# Designing a nanobody against a Rhizobium winged helix-turn-helix domain

The target was a winged helix-turn-helix domain-containing protein from Rhizobium, possibly represented here by a single domain.

Target sequence: MSFDEKPVRIDVVPKFKLTVDHSAHAVWVDHPTGSKVLNLTRMEFKLVDCMARHPGRMYERDELIAYCCPESETLHRTIDSHMSNLRSELAAAGARCLLVTVWGSGYKLDIETGVYFVSPRG

Starting nanobody (VHH) sequence: EVQLVESGGGLVQPGGSLRLSCTTSTSLSSVLYVGWYRQAPGKQRELVASILSNGETNYADSMKGRFTISRDNARNTVFLEMNNLTTEDTAVYYCNAIARLSDGTFKAYWGQGTQVTVSS

Computed backbone of the complex, before any changes:
Amino acid sequence: MSFDEKPVRIDVVPKFKLTVDHSAHAVWVDHPTGSKVLNLTRMEFKLVDCMARHPGRMYERDELIAYCCPESETLHRTIDSHMSNLRSELAAAGARCLLVTVWGSGYKLDIETGVYFVSPRG
Amino acid sequence: EVQLVESGGGLVQPGGSLRLSCTTSTSLSSVLYVGWYRQAPGKQRELVASILSNGETNYADSMKGRFTISRDNARNTVFLEMNNLTTEDTAVYYCNAIARLSDGTFKAYWGQGTQVTVSS
């Protein structure tokens, strides 16, 4: 039996801002030293958008499916695959610590500096 | 491949003004974010100002009121107007942009930087 769910390593306590742009369907991380874009699928964008609306809130897999994946065919394994891809994109952006796996339950977006949503014009 | 070309740097006396330009090789309609950053010798690079595709701007607290960021879509250029400069504004200024590529993905790009020197 493997309990090899590795905790997110926080090497530094960084000051991040996460920006979600609904017009472009784009997400990026604002570091004090530069911006880093996440290349997300449509589903991964919806998952980040959902979690970013309530930073620090834990979401169970069923809850994520119900809110973010209107197609009833989505499975827990599919959510875990999307979260793995999201974690990889966050790691490449130097922001691995933002996506936290809550042992046995689900996921949360753990951001202290907040989230900014870019609204469409009009 | 998107290229960013910075210009407008140079030597200026304290209290003077400069306008920096960041010209993109792609249409600004494809550019979601442009940020101006600066790095003085021995210091960390820091955000000065940024502008989003919807025109919203953000300024570092220390720059507020002295610097203005704007965009000119016809010229594919983002400007940074710097007024009332002091020696503490001496740095290399970098343009950073997030652009949509033809395959629909996004990528961040950096210019090579332009030197601003404030000296009497």

Residues are numbered sequentially along each chain, without an antibody numbering scheme. All structures and binding effects described here were calculated, and only experiments could confirm them.

The site lay mainly on two target strands, one bearing Ala26, Trp28 and Asp30 and the other Gly34, Ser35, Lys36 and Val37, together with adjoining loops. In the starting model, binder Leu32 and Tyr33 in CDR1 and Ile98 in CDR3 surrounded target Trp28, while binder Phe106 covered target Ala24, Ala26 and Val37. The nanobody's framework met the turn from target Pro32 to Gly34, and CDR2 reached target Tyr116.

Each candidate was made from the running best and compared with it. All mutations were in the binder.

## 1. Arg100Tyr

Arg100Tyr, in CDR3, was predicted to impair binding. The arginine had only grazed target Ala24, yet with tyrosine the complex could not be modelled reliably. So faint a contact did not explain the loss, and the starting design remained the running best.

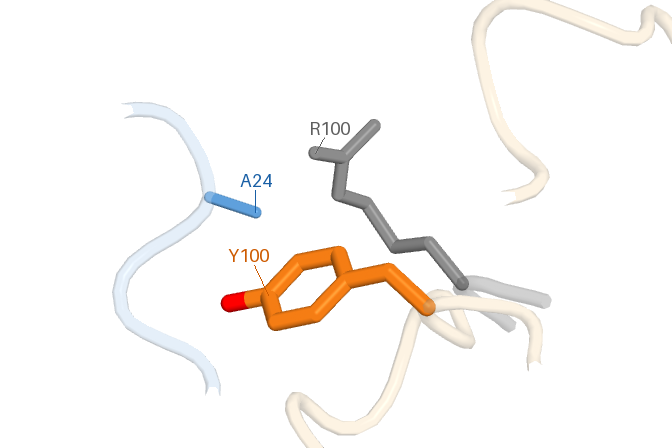
Arg100Tyr laid onto the earlier design's pose near target Ala24, with the old side chain gray, the new one orange and target residues blue. These views use one predicted model apiece and draw its polar contacts as dashes; a bond that most other predictions lack is treated as absent in the text.

## 2. Phe106Leu

Phe106Leu scored below the running best and was discarded. The CDR3 phenylalanine had spread across target Ala24, Ala26 and Val37, whereas the leucine variant had no dependable placement. These small nonpolar residues probably formed a shallow patch that a flat ring covered better than a smaller, branched side chain.

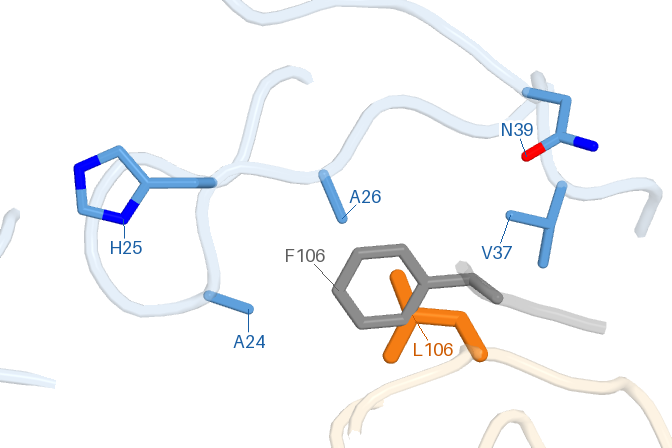
Phe106Leu with target Ala24, His25, Ala26, Val37 and Asn39.

## 3. Arg100Glu

With Arg100Glu, predicted affinity decreased, and arginine was retained. The mutation reversed the charge of a CDR3 residue at the edge of target Ala24 and left the binding arrangement uncertain. Since neutral tyrosine had also fared poorly, losing arginine may have mattered more than gaining a negative charge.

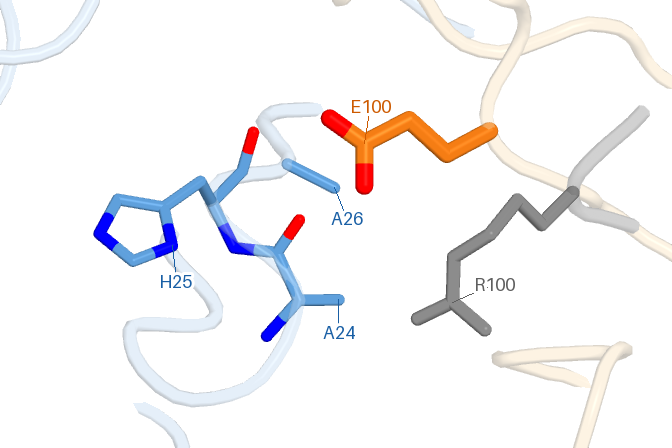
Arg100Glu laid onto the earlier design's pose beside target Ala24, His25 and Ala26.

## 4. Asn54Trp

The Asn54Trp candidate was predicted to bind worse and was set aside. In CDR2, the asparagine had brushed target Val118, Ser119 and Arg121. Tryptophan offered far more surface for contact, but no trustworthy complex emerged, possibly because this edge of the interface had little room for it.

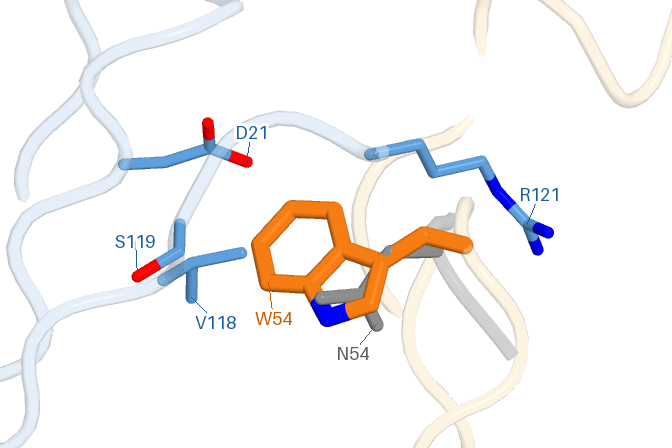
Asn54Trp laid onto the earlier design's pose near target Asp21, Val118, Ser119 and Arg121.

## 5. Asn54Tyr

Asn54Tyr scored below the running best, so asparagine stayed. Its light contacts with target Val118, Ser119 and Arg121 gave way to a model too uncertain to interpret. Two different aromatic residues had now behaved alike, suggesting that bulk was unwelcome here even when it carried a polar hydroxyl.

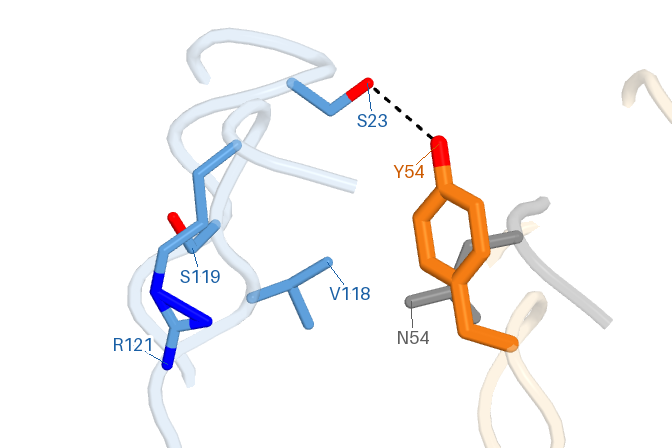
Asn54Tyr with target Ser23, Val118, Ser119 and Arg121.

## 6. Tyr33Thr

Tyr33Thr lowered predicted affinity and was not kept. The CDR1 tyrosine had rested against target Trp28 and Ser35, near the middle of the site, and the threonine variant could not be positioned with confidence. Threonine preserved a hydroxyl but was probably too short to span those two residues.

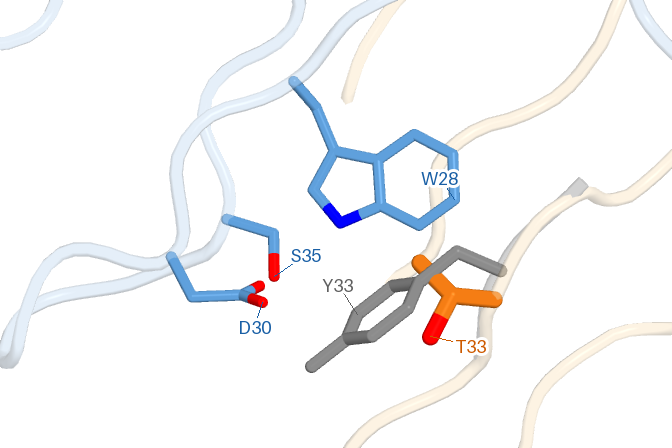
Tyr33Thr with target Trp28, Asp30 and Ser35.

## 7. Leu32Ile

Leu32Ile was predicted to improve binding and became the running best. Like leucine, the CDR1 isoleucine lay against target Ala24 and Trp28. Elsewhere, binder Leu47 lost its backbone hydrogen bond with target Pro32, binder Leu52 left target Tyr116, and binder Phe106 left target Ala24.

The contacts alone did not account for the gain. Isoleucine branches closer to the backbone, which may have steadied the loop or fitted the tryptophan better.

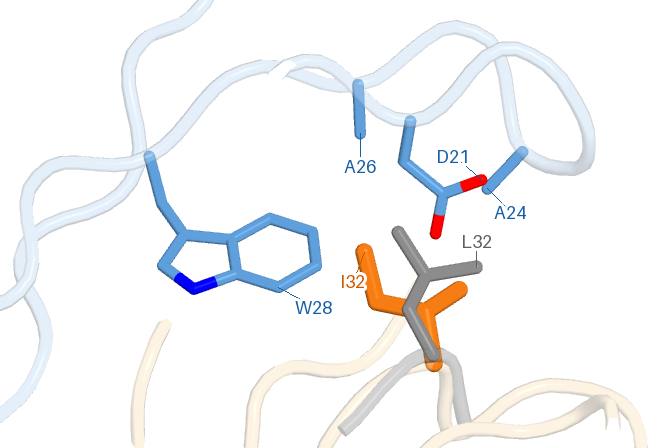
Leu32Ile with target Asp21, Ala24, Ala26 and Trp28.

## 8. Glu56Tyr

Predicted affinity fell with Glu56Tyr, leaving the Leu32Ile design as the running best. The CDR2 glutamate had formed a hydrogen bond with target Tyr116, but the tyrosine variant yielded no credible arrangement. A large neutral ring may have been a poor substitute for a carboxylate at this rim.

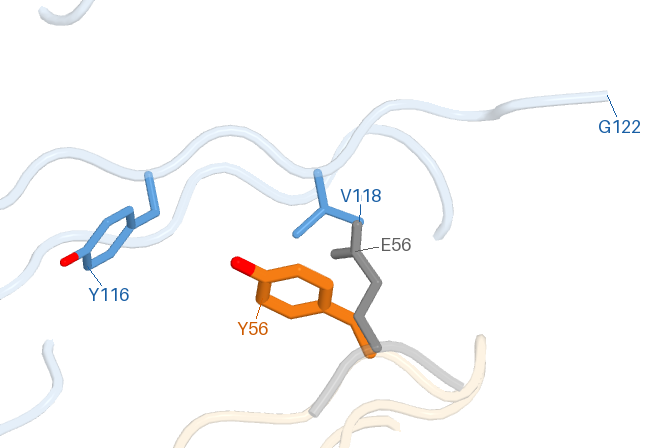
Glu56Tyr with target Tyr116, Val118 and Gly122.

## 9. Tyr33Lys

Tyr33Lys scored above the running best and was carried forward with Leu32Ile. Tyrosine had simply leaned on target Trp28 and Ser35. Lysine preserved the Trp28 contact, formed a salt bridge with target Asp30 and hydrogen-bonded to Ser35. Its hydrocarbon stem and charged tip apparently suited an aromatic surface bordered by an acid.

This seemed to outweigh the losses nearby, where binder Asn96 gave up both hydrogen bonds to target Ser35 and binder Ile98 no longer touched that serine.

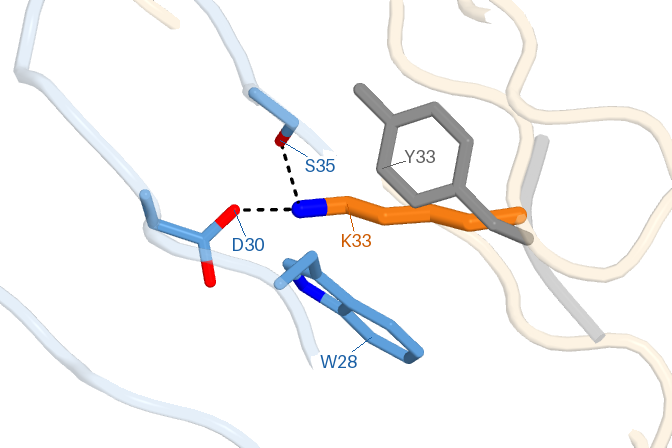
Tyr33Lys with target Trp28, Asp30 and Ser35.

## 10. Lys107Arg

Lys107Arg left predicted affinity essentially unchanged and was not adopted. Both residues at this CDR3 position made only glancing contact with target Val37. The swap conserved length and charge fairly well, and arginine found no new partner.

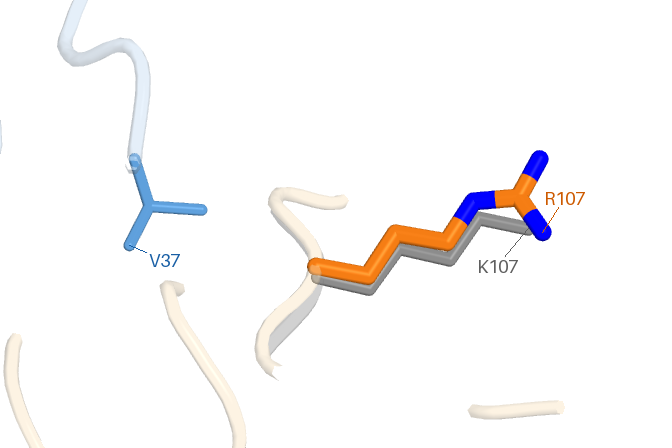
Lys107Arg beside target Val37.

## 11. Phe106Tyr

Phe106Tyr was predicted to bind worse, and phenylalanine was retained. In the running best, it covered target Ala26 and Val37 and made a backbone hydrogen bond to target Asn39. Tyrosine kept the first two contacts, touched target Ala24 and hydrogen-bonded to its backbone, but lacked the Asn39 bond.

Meanwhile, binder Arg100 lost the bond it had by then formed to the Ala24 backbone, and binder Asn54 lost contact with target Arg121. The added hydroxyl may have displaced the arginine, so the new hydrogen bond came at the expense of existing ones.

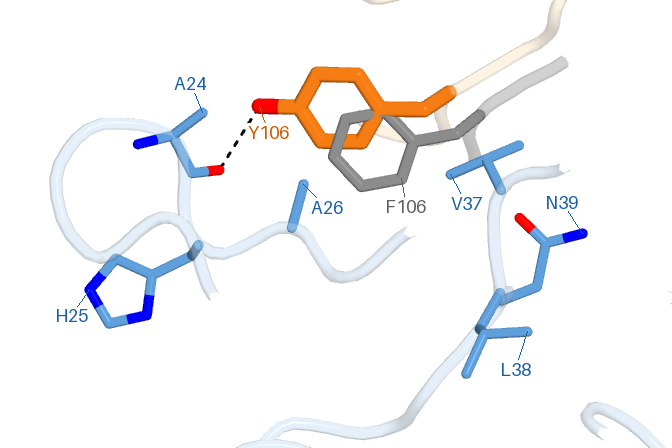
Phe106Tyr with target Ala24, His25, Ala26, Val37, Leu38 and Asn39.

## 12. Lys33His

Lys33His scored far below the running best, and lysine stayed. The lysine had engaged target Trp28, Asp30 and Ser35 together, whereas the histidine complex could not be predicted reliably. Histidine is shorter and mostly uncharged at neutral pH, so it probably could not reproduce the salt bridge.

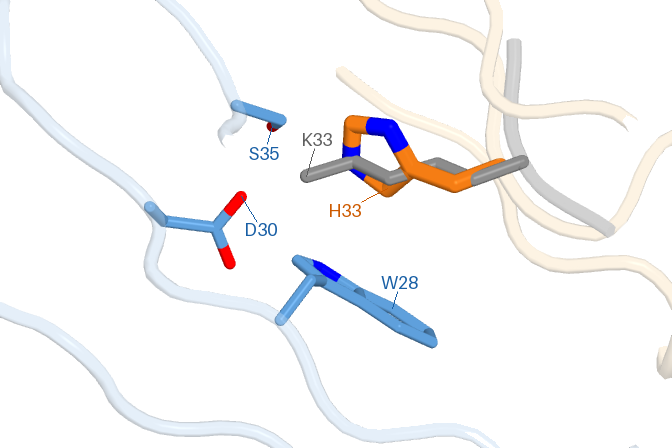
Lys33His with target Trp28, Asp30 and Ser35.

## 13. Glu56Asp

Glu56Asp scored about level with the running best, which stayed in place. By this stage the glutamate only skimmed target Tyr116 and Val118. Aspartate kept a faint contact with Tyr116, while binder Asn54 lost its contact with target Arg121. The length of the acid seemed unimportant at this loosely engaged edge.

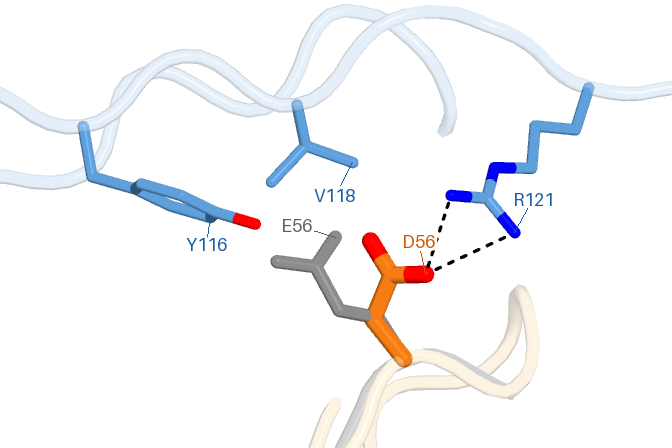
Glu56Asp with target Tyr116, Val118 and Arg121.

## 14. Ile98Met

Ile98Met was predicted to impair binding and was dropped. Both side chains at this CDR3 position nestled against target Trp28 and Val37, so a change of partners could not explain the result. Compact isoleucine may have filled the space more snugly than methionine, which has more flexibility to lose on binding.

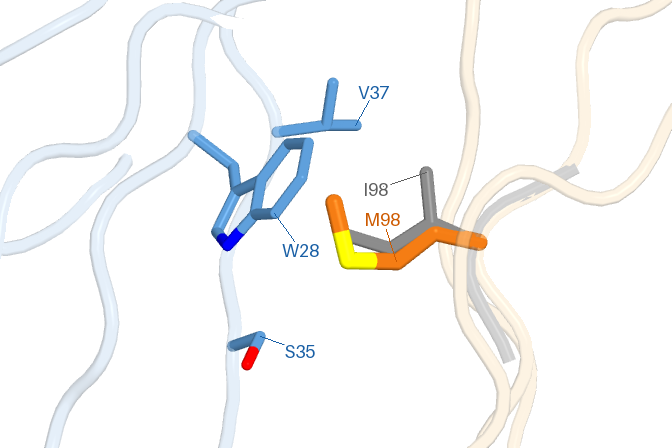
Ile98Met with target Trp28, Ser35 and Val37.

## 15. Arg100Ala

For Arg100Ala, predicted affinity decreased, and the running best was unchanged. Arginine had hydrogen-bonded to the backbone of target Ala24, while alanine made no persistent contact with the target. Tyrosine, glutamate and alanine had all scored below arginine, consistent with a role for its long, positively charged hydrogen-bond donor.

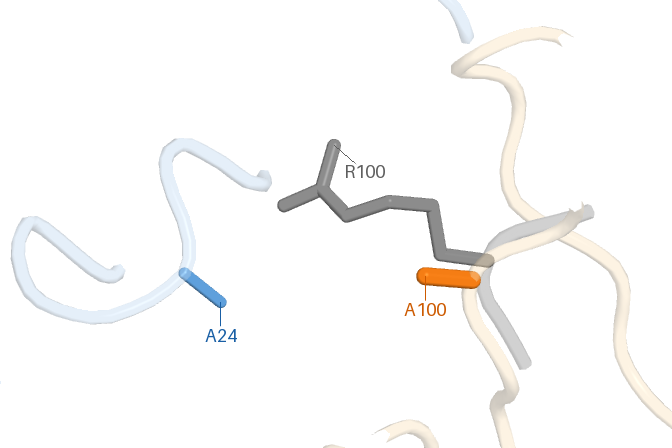
Arg100Ala beside target Ala24.

## 16. Ala108Asp

Ala108Asp increased predicted affinity and joined Leu32Ile/Tyr33Lys in the running best. The CDR3 alanine had hardly reached target Ser35 and Val37. Aspartate lay against target Lys36 and hydrogen-bonded to the backbone of target Val37, although binder Asn54 lost contact with target Arg121.

The gain plausibly came from anchoring CDR3 to the strand's edge. The nearby lysine may also have favored a negative charge, though no salt bridge was seen.

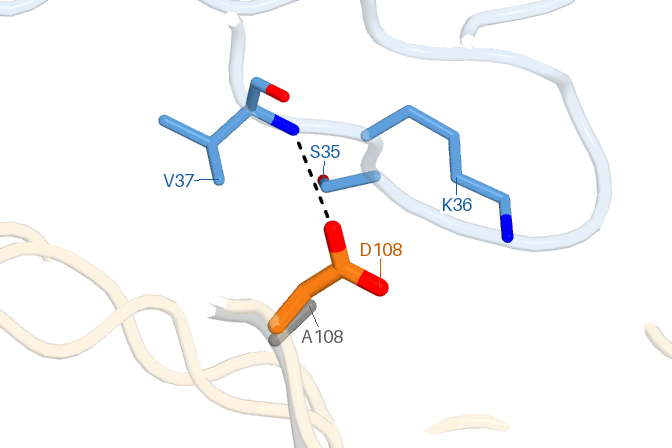
Ala108Asp with target Ser35, Lys36 and Val37.

## 17. Asn54Gly

Asn54Gly made no appreciable difference to predicted binding and was not carried forward. Asparagine had lightly touched target Val118, and glycine just reached target Arg121. Removing the side chain cost little where adding aromatic rings had been unfavorable, suggesting that this position mainly needed to stay small.

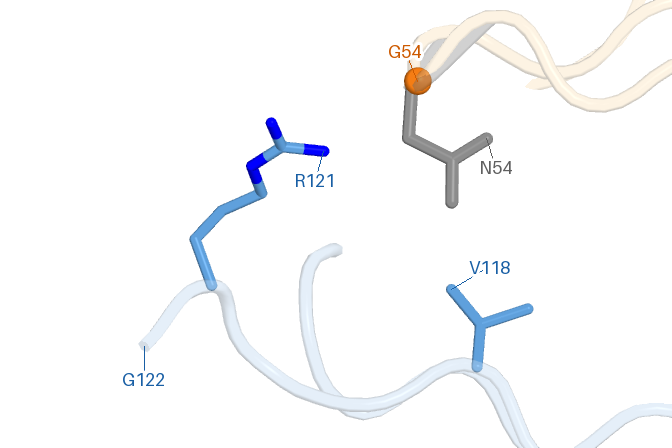
Asn54Gly with target Val118, Arg121 and Gly122.

## The final design

The best design overall was Leu32Ile/Tyr33Lys/Ala108Asp. It was predicted to bind far better than the starting nanobody, and its interface was modelled with confidence.

Final sequence: EVQLVESGGGLVQPGGSLRLSCTTSTSLSSVIKVGWYRQAPGKQRELVASILSNGETNYADSMKGRFTISRDNARNTVFLEMNNLTTEDTAVYYCNAIARLSDGTFKDYWGQGTQVTVSS

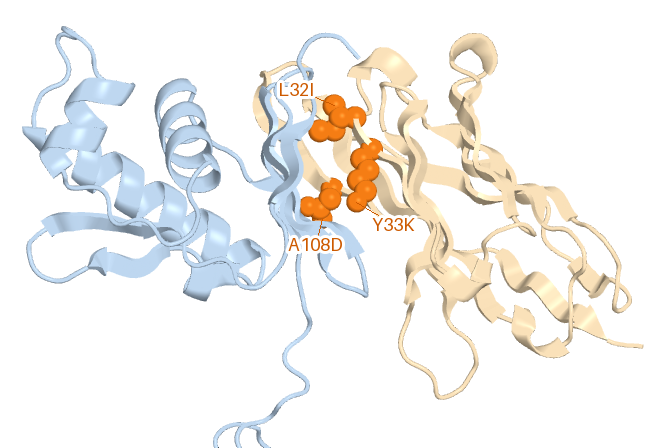
The whole final complex, with the target pale blue, the binder pale orange and side chains that differ from the start shown as orange spheres.

## What the target wants from a binder

The predictions favored nonpolar cover for target Trp28 and Val37. Binder Ile32, Leu52, Ile98 and the stem of Lys33 surrounded the tryptophan, while Ile98 and Phe106 shared the valine. Shape appeared to matter: isoleucine was preferred to leucine at binder position 32 and to methionine at 98, and phenylalanine to both leucine and tyrosine at 106.

Around this core, the predictions favored polar side chains with definite partners. These were a long, positive lysine at binder position 33 for target Asp30 and Ser35, arginine at 100 for the target Ala24 backbone, and aspartate at 108 beside target Lys36 and Val37. In the final model, binder Asn96 again bonded to the backbone of target Ser35. Framework residues Tyr37, Gln44, Arg45 and Trp110 held the turn at target Thr33 and Gly34, though none was varied.

The predictions argued against threonine or histidine at binder position 33, replacing Arg100, and putting aromatic residues at 54 or 56. Modest changes at the periphery, at binder positions 54, 56 and 107, were tolerated but brought no predicted gain.